# Mutations in a minibinder designed against the copper chaperone PCu(A)C

The target was the copper chaperone PCu(A)C from *Streptomyces*.

Target sequence: MNRHTTLAVALTLTAGLTLAGCGGDSVPRIEVADPYMPQPVTQQMAGAYLTVKNNGDTAEKLTEVTSNLAKTITIHKTVGNKMEQVESLPVPANGTLRLSHGGNHLMFMGLKSKPAKGDVFTVTLHFAAADPVRVQIPVKAADYQPKH

Starting binder sequence: MAKRNLSPAARADLDRRRFEFYEAMLGAQMRFLLANERALRRAAEQGDERGRQRILRRHYRIFERIIRAKQREFDREEQ

A model of the two together, with the target as the first chain:
Amino acid sequence: MNRHTTLAVALTLTAGLTLAGCGGDSVPRIEVADPYMPQPVTQQMAGAYLTVKNNGDTAEKLTEVTSNLAKTITIHKTVGNKMEQVESLPVPANGTLRLSHGGNHLMFMGLKSKPAKGDVFTVTLHFAAADPVRVQIPVKAADYQPKH
Amino acid sequence: MAKRNLSPAARADLDRRRFEFYEAMLGAQMRFLLANERALRRAAEQGDERGRQRILRRHYRIFERIIRAKQREFDREEQ
């Protein structure tokens, strides 16, 4: 319990500070929020929805969605009451791209099996510049509404 | 299995018509659920699970019937 123990504590604090600099803990460029797939009627087609957040200072584009669990996945916009396949959707710098029921969406065709409520459907989102993002999409009841 | 050797052009046309049909069916299903949104919300708020399931079963029955009938048409084209 003498003054010699205080010297050892000071060295411990110095060592702790040097380790705090390891690892670049930054926010990912792309984050995905609120993914869901309403339980499809058949395995021939399904819709899915999610929000893409761009934490970067430059604009992005969602250019492709892939999965081993579907033959084809397409990106759609809604203009008025018409749905249209597009090659990409913009994700504004420091902003979001929202895919929502009745709006922009993903369409899946040729599913390997019919997803049921409680299942998880895994996809990969591809961007013009950002690294691909893997997303687990929960299958929900057909009438599911996100809390927003 | 009775898939025939369609020409590349005929197969592309069939695939295009399948895509257009399934996109239309996704839209029709969304419109059905939107048209029933208030009833589904009320049933959920009131804990009326039987009422909610009745609407959802109708949704599945209507569109499964339409899609199955069209699938049989597409299957016949491939024979």
């Amino acid at each position: 319990m003498n003054r010699h123990t205080t010297l050892a504590v000071a060295l411990t604090l110095t060592a702790g500070l040097t380790l705090a600099g390891c690892g670049g803990d930054s926010v990912p460029r792309i984050e995905v929020a609120d993914p869901y797939m309403p339980q499809p009627v058949t395995q021939q087609m399904a819709g899915a929805y999610l929000t893409v957040k761009n934490n970067g200072d430059t604009a992005e584009k969602l250019t492709e969605v892939t999965s081993n669990l579907a033959k084809t996945i397409t990106i759609h916009k809604t203009v008025g009451n018409k749905m249209e396949q597009v090659e990409s959707l913009p994700v504004p710098a420091n902003g979001t791209l929202r895919l929502s029921h009745g709006g922009n969406h993903l369409m899946f065709m040729g599913l390997k099996s019919k997803p049921a409520k409680g299942d998880v459907f895994t996809v990969t989102l591809h961007f013009a510049a950002a690294d691909p993002v893997r997303v687990q999409i929960p299958v929900k009841a057909a009438d599911y509404q996100p809390k927003h | 299995m009775a898939k025939r050797n369609l020409s590349p052009a005929a197969r592309a046309d069939l695939d295009r018509r399948r895509f257009e049909f399934y996109e239309a069916m996704l839209g029709a299903q969304m419109r059905f659920l939107l048209a029933n949104e208030r009833a589904l919300r009320r049933a959920a708020e009131q804990g009326d699970e039987r009422g909610r399931q009745r609407i959802l079963r109708r949704h599945y029955r209507i569109f499964e019937r339409i899609i199955r009938a069209k699938q049989r048409e597409f299957d016949r084209e491939e024979q």

All structures and binding outcomes described here came from computation, and none was measured experimentally.

## Round 1: M25W and Y60S

Combining M25W in helix 1 with Y60S in helix 2 lowered predicted affinity, so the starting design remained the parent, the best design so far. Binder Trp25 lay more firmly against target Met45 than methionine had. However, binder Tyr60 had hydrogen-bonded to the backbone of target Gln39 and covered target Val41, whereas serine only grazed that valine. Either mutation could have caused the decline.

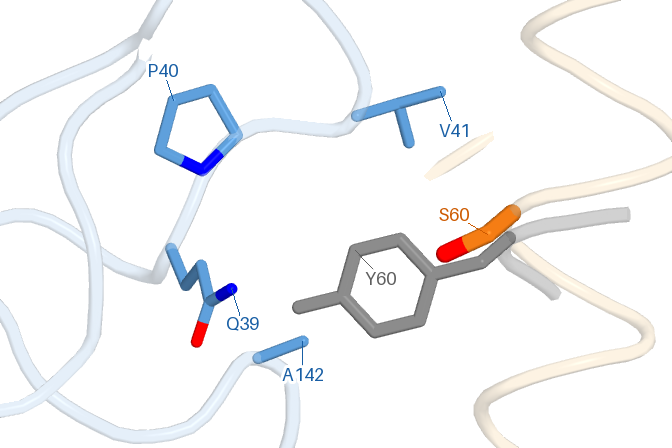
Y60S is shown with the old side chain in gray, the new one in orange, and target Gln39, Pro40, Val41 and Ala142 in blue. Each close-up shows one of several predicted models, with close polar atoms joined by dashes; the text follows the consensus of the predictions, so the two can differ.

## Round 2: I67F

I67F in helix 2 left predicted binding essentially unchanged and was not kept. Both side chains rested on target Thr42, so the larger ring found no new partner, while binder Gln71 lost contact with target Gln44.

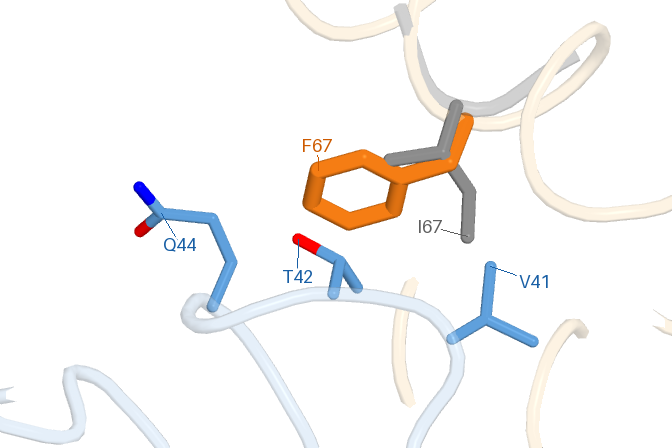
I67F is shown with target Val41, Thr42 and Gln44.

## Round 3: E23D and F63W

E23D in helix 1 and F63W in helix 2 were together computed to be neutral, and the parent was retained. Binder Asp23 preserved the glutamate's hydrogen bond to target His76 and added one to target His105. Binder Trp63 met target Val41, as phenylalanine had. The extra bond and larger ring brought no net benefit.

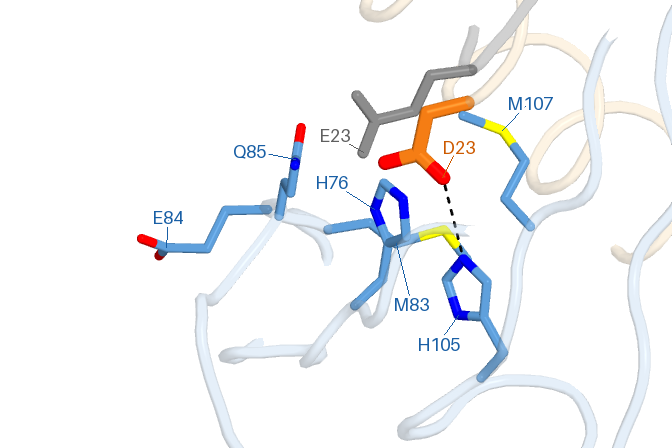
E23D is shown with target residues including His76, Met83, His105 and Met107.

## Round 4: L40H

With L40H in helix 1, the modelled interaction got weaker, and the mutation was dropped. Histidine pressed against target Asp143, which leucine had only brushed. Elsewhere, binder Tyr60 reached target Ala142, and binder Gln71 separated from target Gln44.

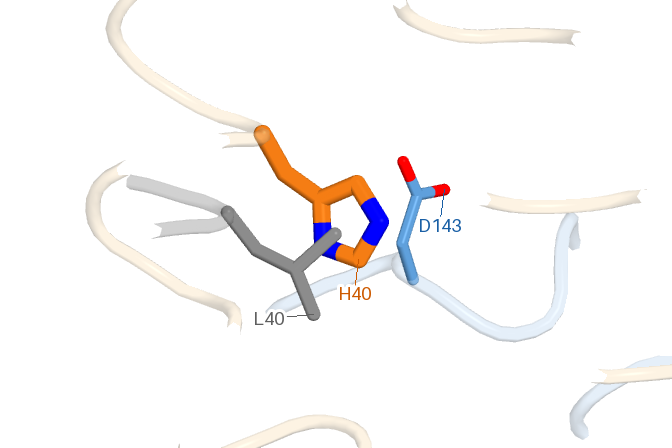
L40H is shown beside target Asp143.

## Round 5: L40Y

L40Y was also computed to be unfavorable and was discarded. Tyrosine likewise made fuller contact with target Asp143, and binder Tyr60 again reached target Ala142. Binder Gln71 kept its contact this time, so that loss could not explain both results.

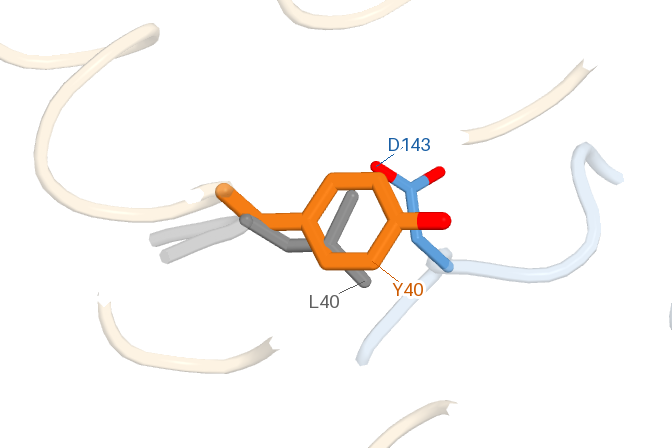
L40Y is shown beside target Asp143.

## Round 6: L26V

The L26V variant, altered in helix 1, was expected to be a weaker binder and was set aside. Binder Leu26 had nestled against Met45 and Gly47 on a target strand, whereas valine only skimmed the surface. Binder Met25 and Ile67 gained contact with target Met45, apparently without compensating. The site probably needed leucine's reach, although valine's lower helix propensity may also have mattered.

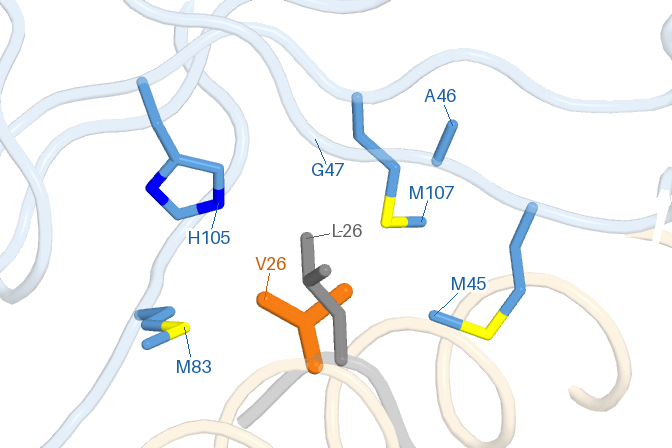
L26V is shown with target Met45, Ala46, Gly47, Met83, His105 and Met107.

## Round 7: L40A

Predicted affinity was lower with L40A, and the parent stood. Alanine lost even leucine's slight contact with target Asp143. Because both more and less contact there had been unfavorable, the interface did not explain the preference for leucine, which may instead have supported the binder's own fold.

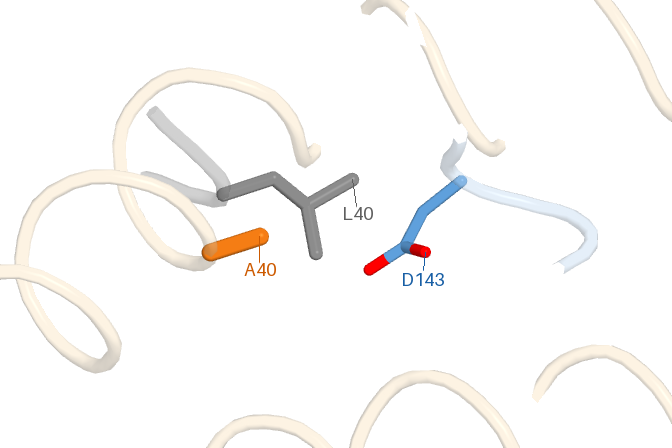
L40A is shown beside target Asp143.

## Round 8: E23P and L56F

Predicted binding was far weaker with E23P in helix 1 and L56F in helix 2, and neither was kept. In the parent, binder Glu23 had hydrogen-bonded to target His76, and binder Leu56 had leaned on target Asp143. The variant could not be placed reliably on the target, leaving its contacts unknown. Proline lacks a backbone amide hydrogen and plausibly disrupted the helix, but its effect was not isolated.

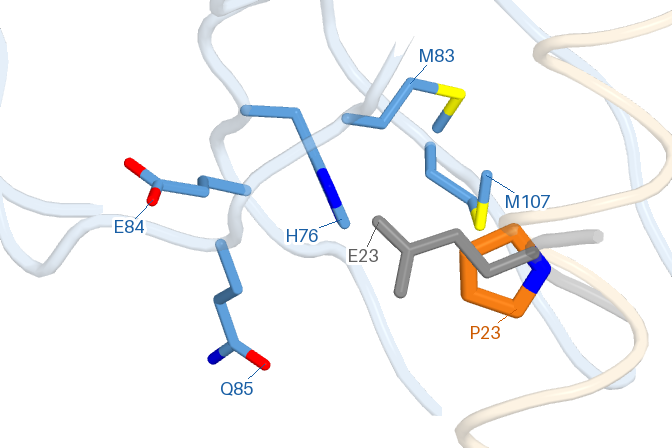
E23P is shown with target residues including His76, Met83 and Met107.

## Round 9: L56M and Q71L

The helix 2 pair L56M and Q71L weakened the modelled interaction and was rejected. Binder Met56 kept leucine's contact with target Asp143 and added target Ala142, while binder Leu71 stayed against target Gln44. The cost may have arisen elsewhere: binder Tyr60 lost its hydrogen bond to target Gln39, and binder Leu26 and Leu33 withdrew from target Met45 and Ala142, respectively.

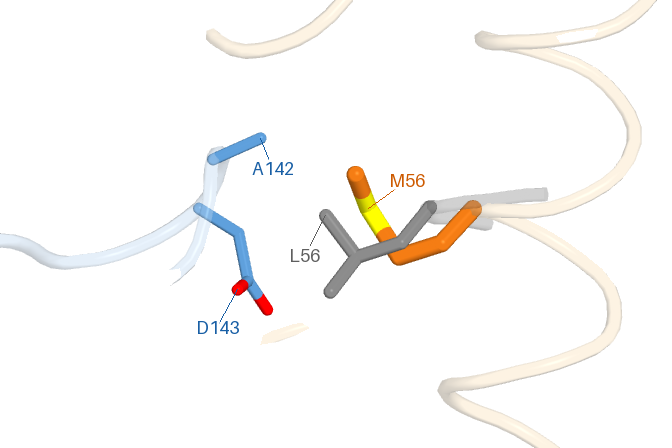
L56M is shown with target Ala142 and Asp143.

## Round 10: M25W

On its own, M25W was computed to be unfavorable and was not carried forward. Methionine had lightly touched target Met45, while tryptophan settled on target Val41. Binder Tyr22 and Gln71 lost target Gln44, and binder Leu26 lost target Gly47, suggesting that the bulky ring displaced its neighbors. The decline in round 1 therefore could not be assigned to Y60S alone.

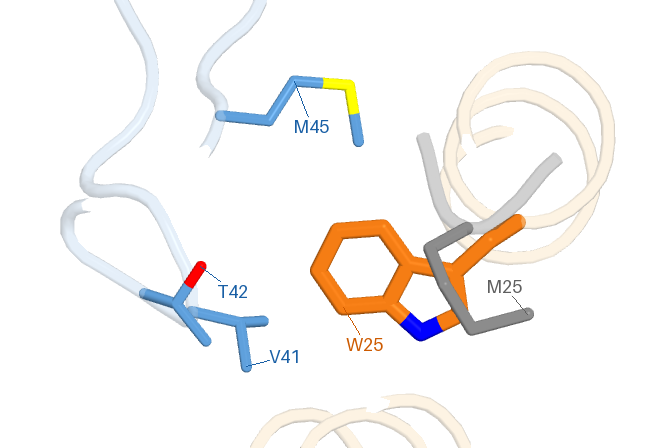
M25W is shown with target Val41, Thr42 and Met45.

## Round 11: H59R and I67L

H59R and I67L, both in helix 2, gave much lower predicted affinity and were discarded. Binder Arg59 lost histidine's light contact with target Val41 and Ala142, and binder residue 67 moved from target Thr42 to Val41. The salt bridge from binder Arg52 to target Asp143 disappeared, as did the hydrogen bond from binder Tyr60 to target Gln39. Binder Arg68 also approached the like-charged target Lys114. This broader rearrangement probably accounted for the large penalty.

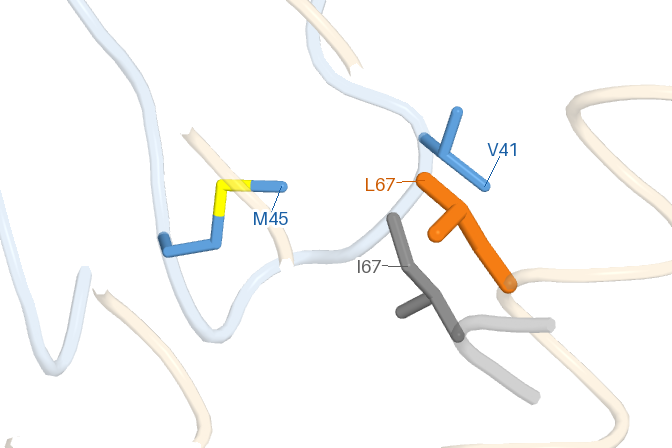
I67L is shown with target Val41 and Met45, with the old binder superimposed on the new pose.

## Round 12: D15E and E23K

D15E and E23K, both in helix 1, gave higher predicted affinity, and this variant became the parent. Binder Glu15 just reached target Lys71, a potentially attractive pairing, whereas aspartate had made no consistent contact. Binder Lys23 gave up the hydrogen bond to target His76 but still lay across target His76, Met83 and Met107. Its long aliphatic stem may have suited the methionines, and its charge the nearby target Glu84, though neither mutation was tested alone.

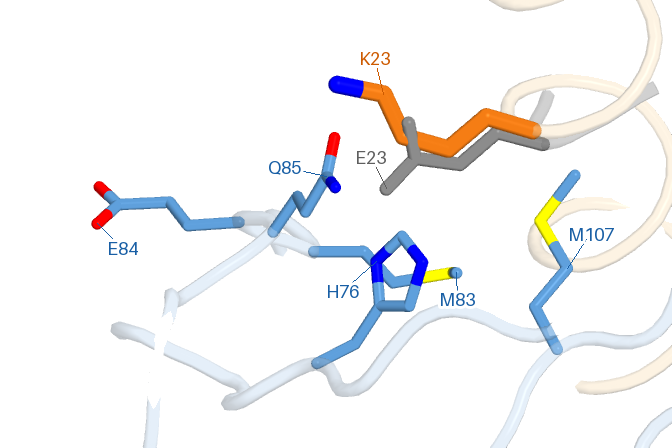
E23K is shown with target His76, Met83, Glu84, Gln85 and Met107.

## Round 13: A35R

A35R in helix 1 made no appreciable difference to predicted binding and was not adopted. Neither side chain engaged the target consistently, as expected for a position outside the interface.

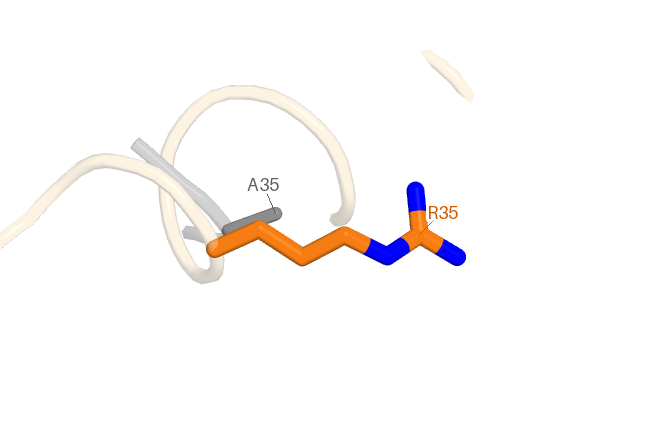
A35R is shown with no target residue near enough to draw.

## Round 14: K23E and Q53R

The reversion K23E, paired with Q53R in helix 2, was expected to give a weaker binder, so the parent was retained. Binder Glu23 regained its hydrogen bond to target His76 and added one to the backbone of target Glu84, but lost contact with target Met107. Binder residue 53 had no lasting target contact in either form. This suggested, without isolating the effect, that lysine's packing or charge outweighed glutamate's hydrogen bonds.

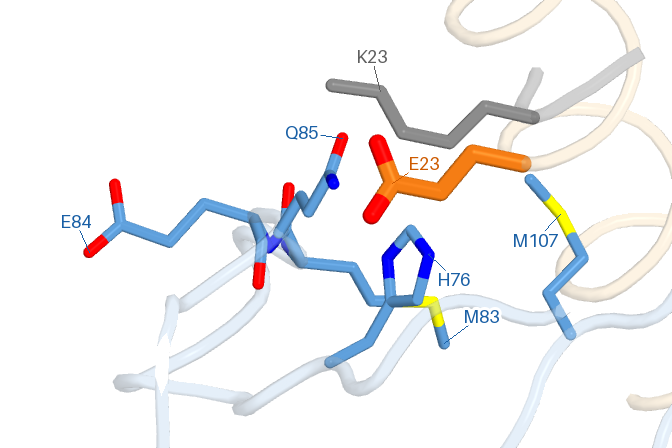
K23E is shown with target His76, Met83, Glu84, Gln85 and Met107.

## Round 15: Q29F and L34Q

The modelled interaction got weaker with Q29F and L34Q in helix 1, and both were dropped. Binder Phe29 kept glutamine's contact with target Val41 and added target Ala142. Binder Gln34 sat against target His101, which leucine had only grazed. These added contacts did not explain the decline.

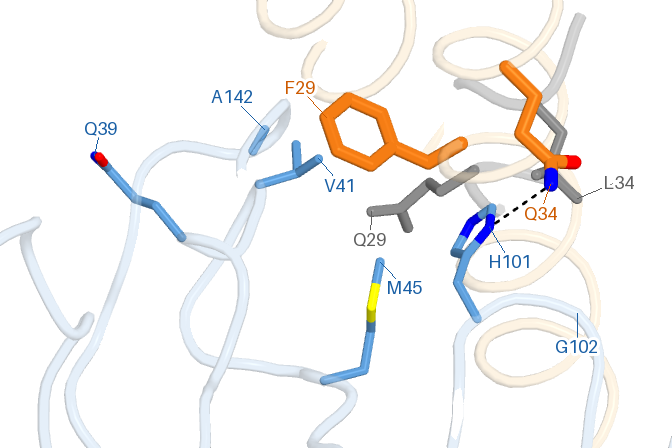
Q29F and L34Q are shown with target residues including Val41, His101, Gly102 and Ala142.

## Round 16: H59Y

The modelled interaction got stronger with H59Y in helix 2, which was carried into the parent. Histidine had rested on target Val41, whereas tyrosine spanned target Val41 and Ala142. The larger aromatic ring probably covered these small nonpolar loop residues more completely.

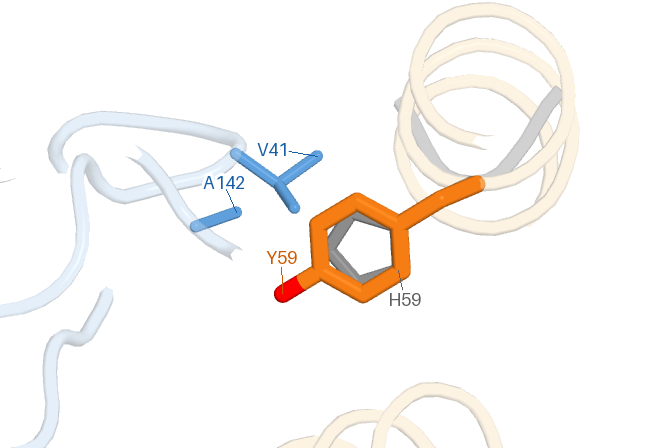
H59Y is shown with target Val41 and Ala142.

## Round 17: K23R

Predicted affinity was about the same with K23R, and the parent kept lysine. Arginine lay against the same target residues, His76, Met83 and Met107, consistent with either long, positively charged side chain suiting this site.

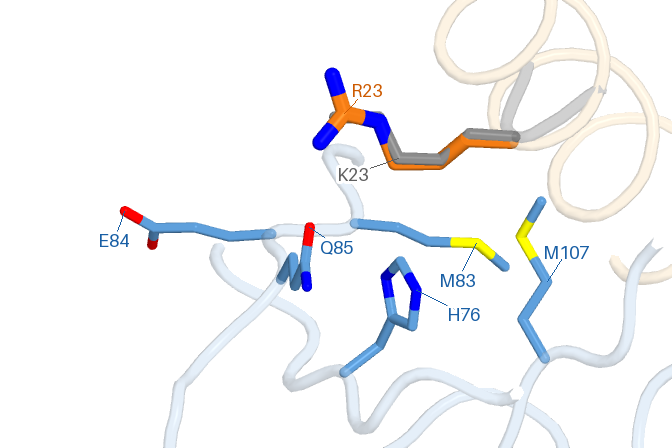
K23R is shown with target His76, Met83, Glu84, Gln85 and Met107.

## Final design: D15E, E23K and H59Y

The best design was the parent established in round 16. Its predicted binding was far stronger than that of the starting design, and its interface was modelled with confidence.

Final binder sequence: MAKRNLSPAARADLERRRFEFYKAMLGAQMRFLLANERALRRAAEQGDERGRQRILRRYYRIFERIIRAKQREFDREEQ

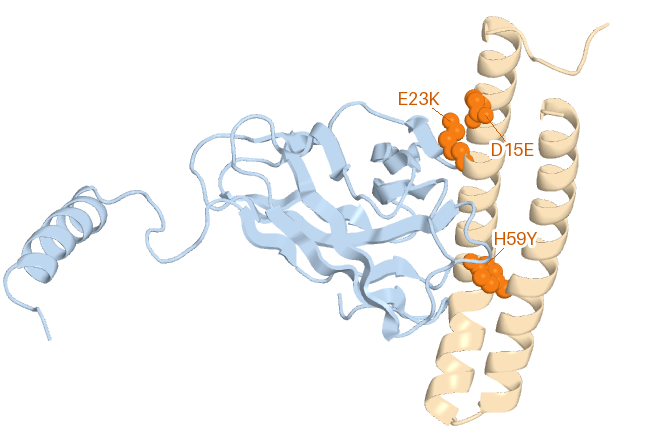
The final complex is shown with the target in pale blue, the binder in pale orange, and side chains that differ from the start as orange spheres.

## What the predictions favored

Along binder helix 1, the predictions favored aromatic and long aliphatic side chains against the target's methionine-rich strands. Binder Phe19, Tyr22 and Leu26 together covered target Met45, Met83, Met107 and Met109, while binder Met30, Leu33 and Leu34 met target His101. Binder position 23 appeared to prefer lysine or arginine, both tested only alongside binder Glu15.

Along helix 2, the clearest preference was for binder Tyr59 across target Val41 and Ala142, beside the aromatic binder residues Tyr60 and Phe63. The best design also retained the hydrogen bond from binder Tyr60 to the target Gln39 backbone and the salt bridge from binder Arg52 to target Asp143.

Within the binder, the predictions disfavored shortening Leu26 to valine, placing tryptophan at position 25, and replacing Leu40 with histidine, tyrosine or alanine. The largest penalties came from paired mutations that included a helical proline or shifted the pose. Extra contacts or hydrogen bonds did not reliably raise predicted affinity.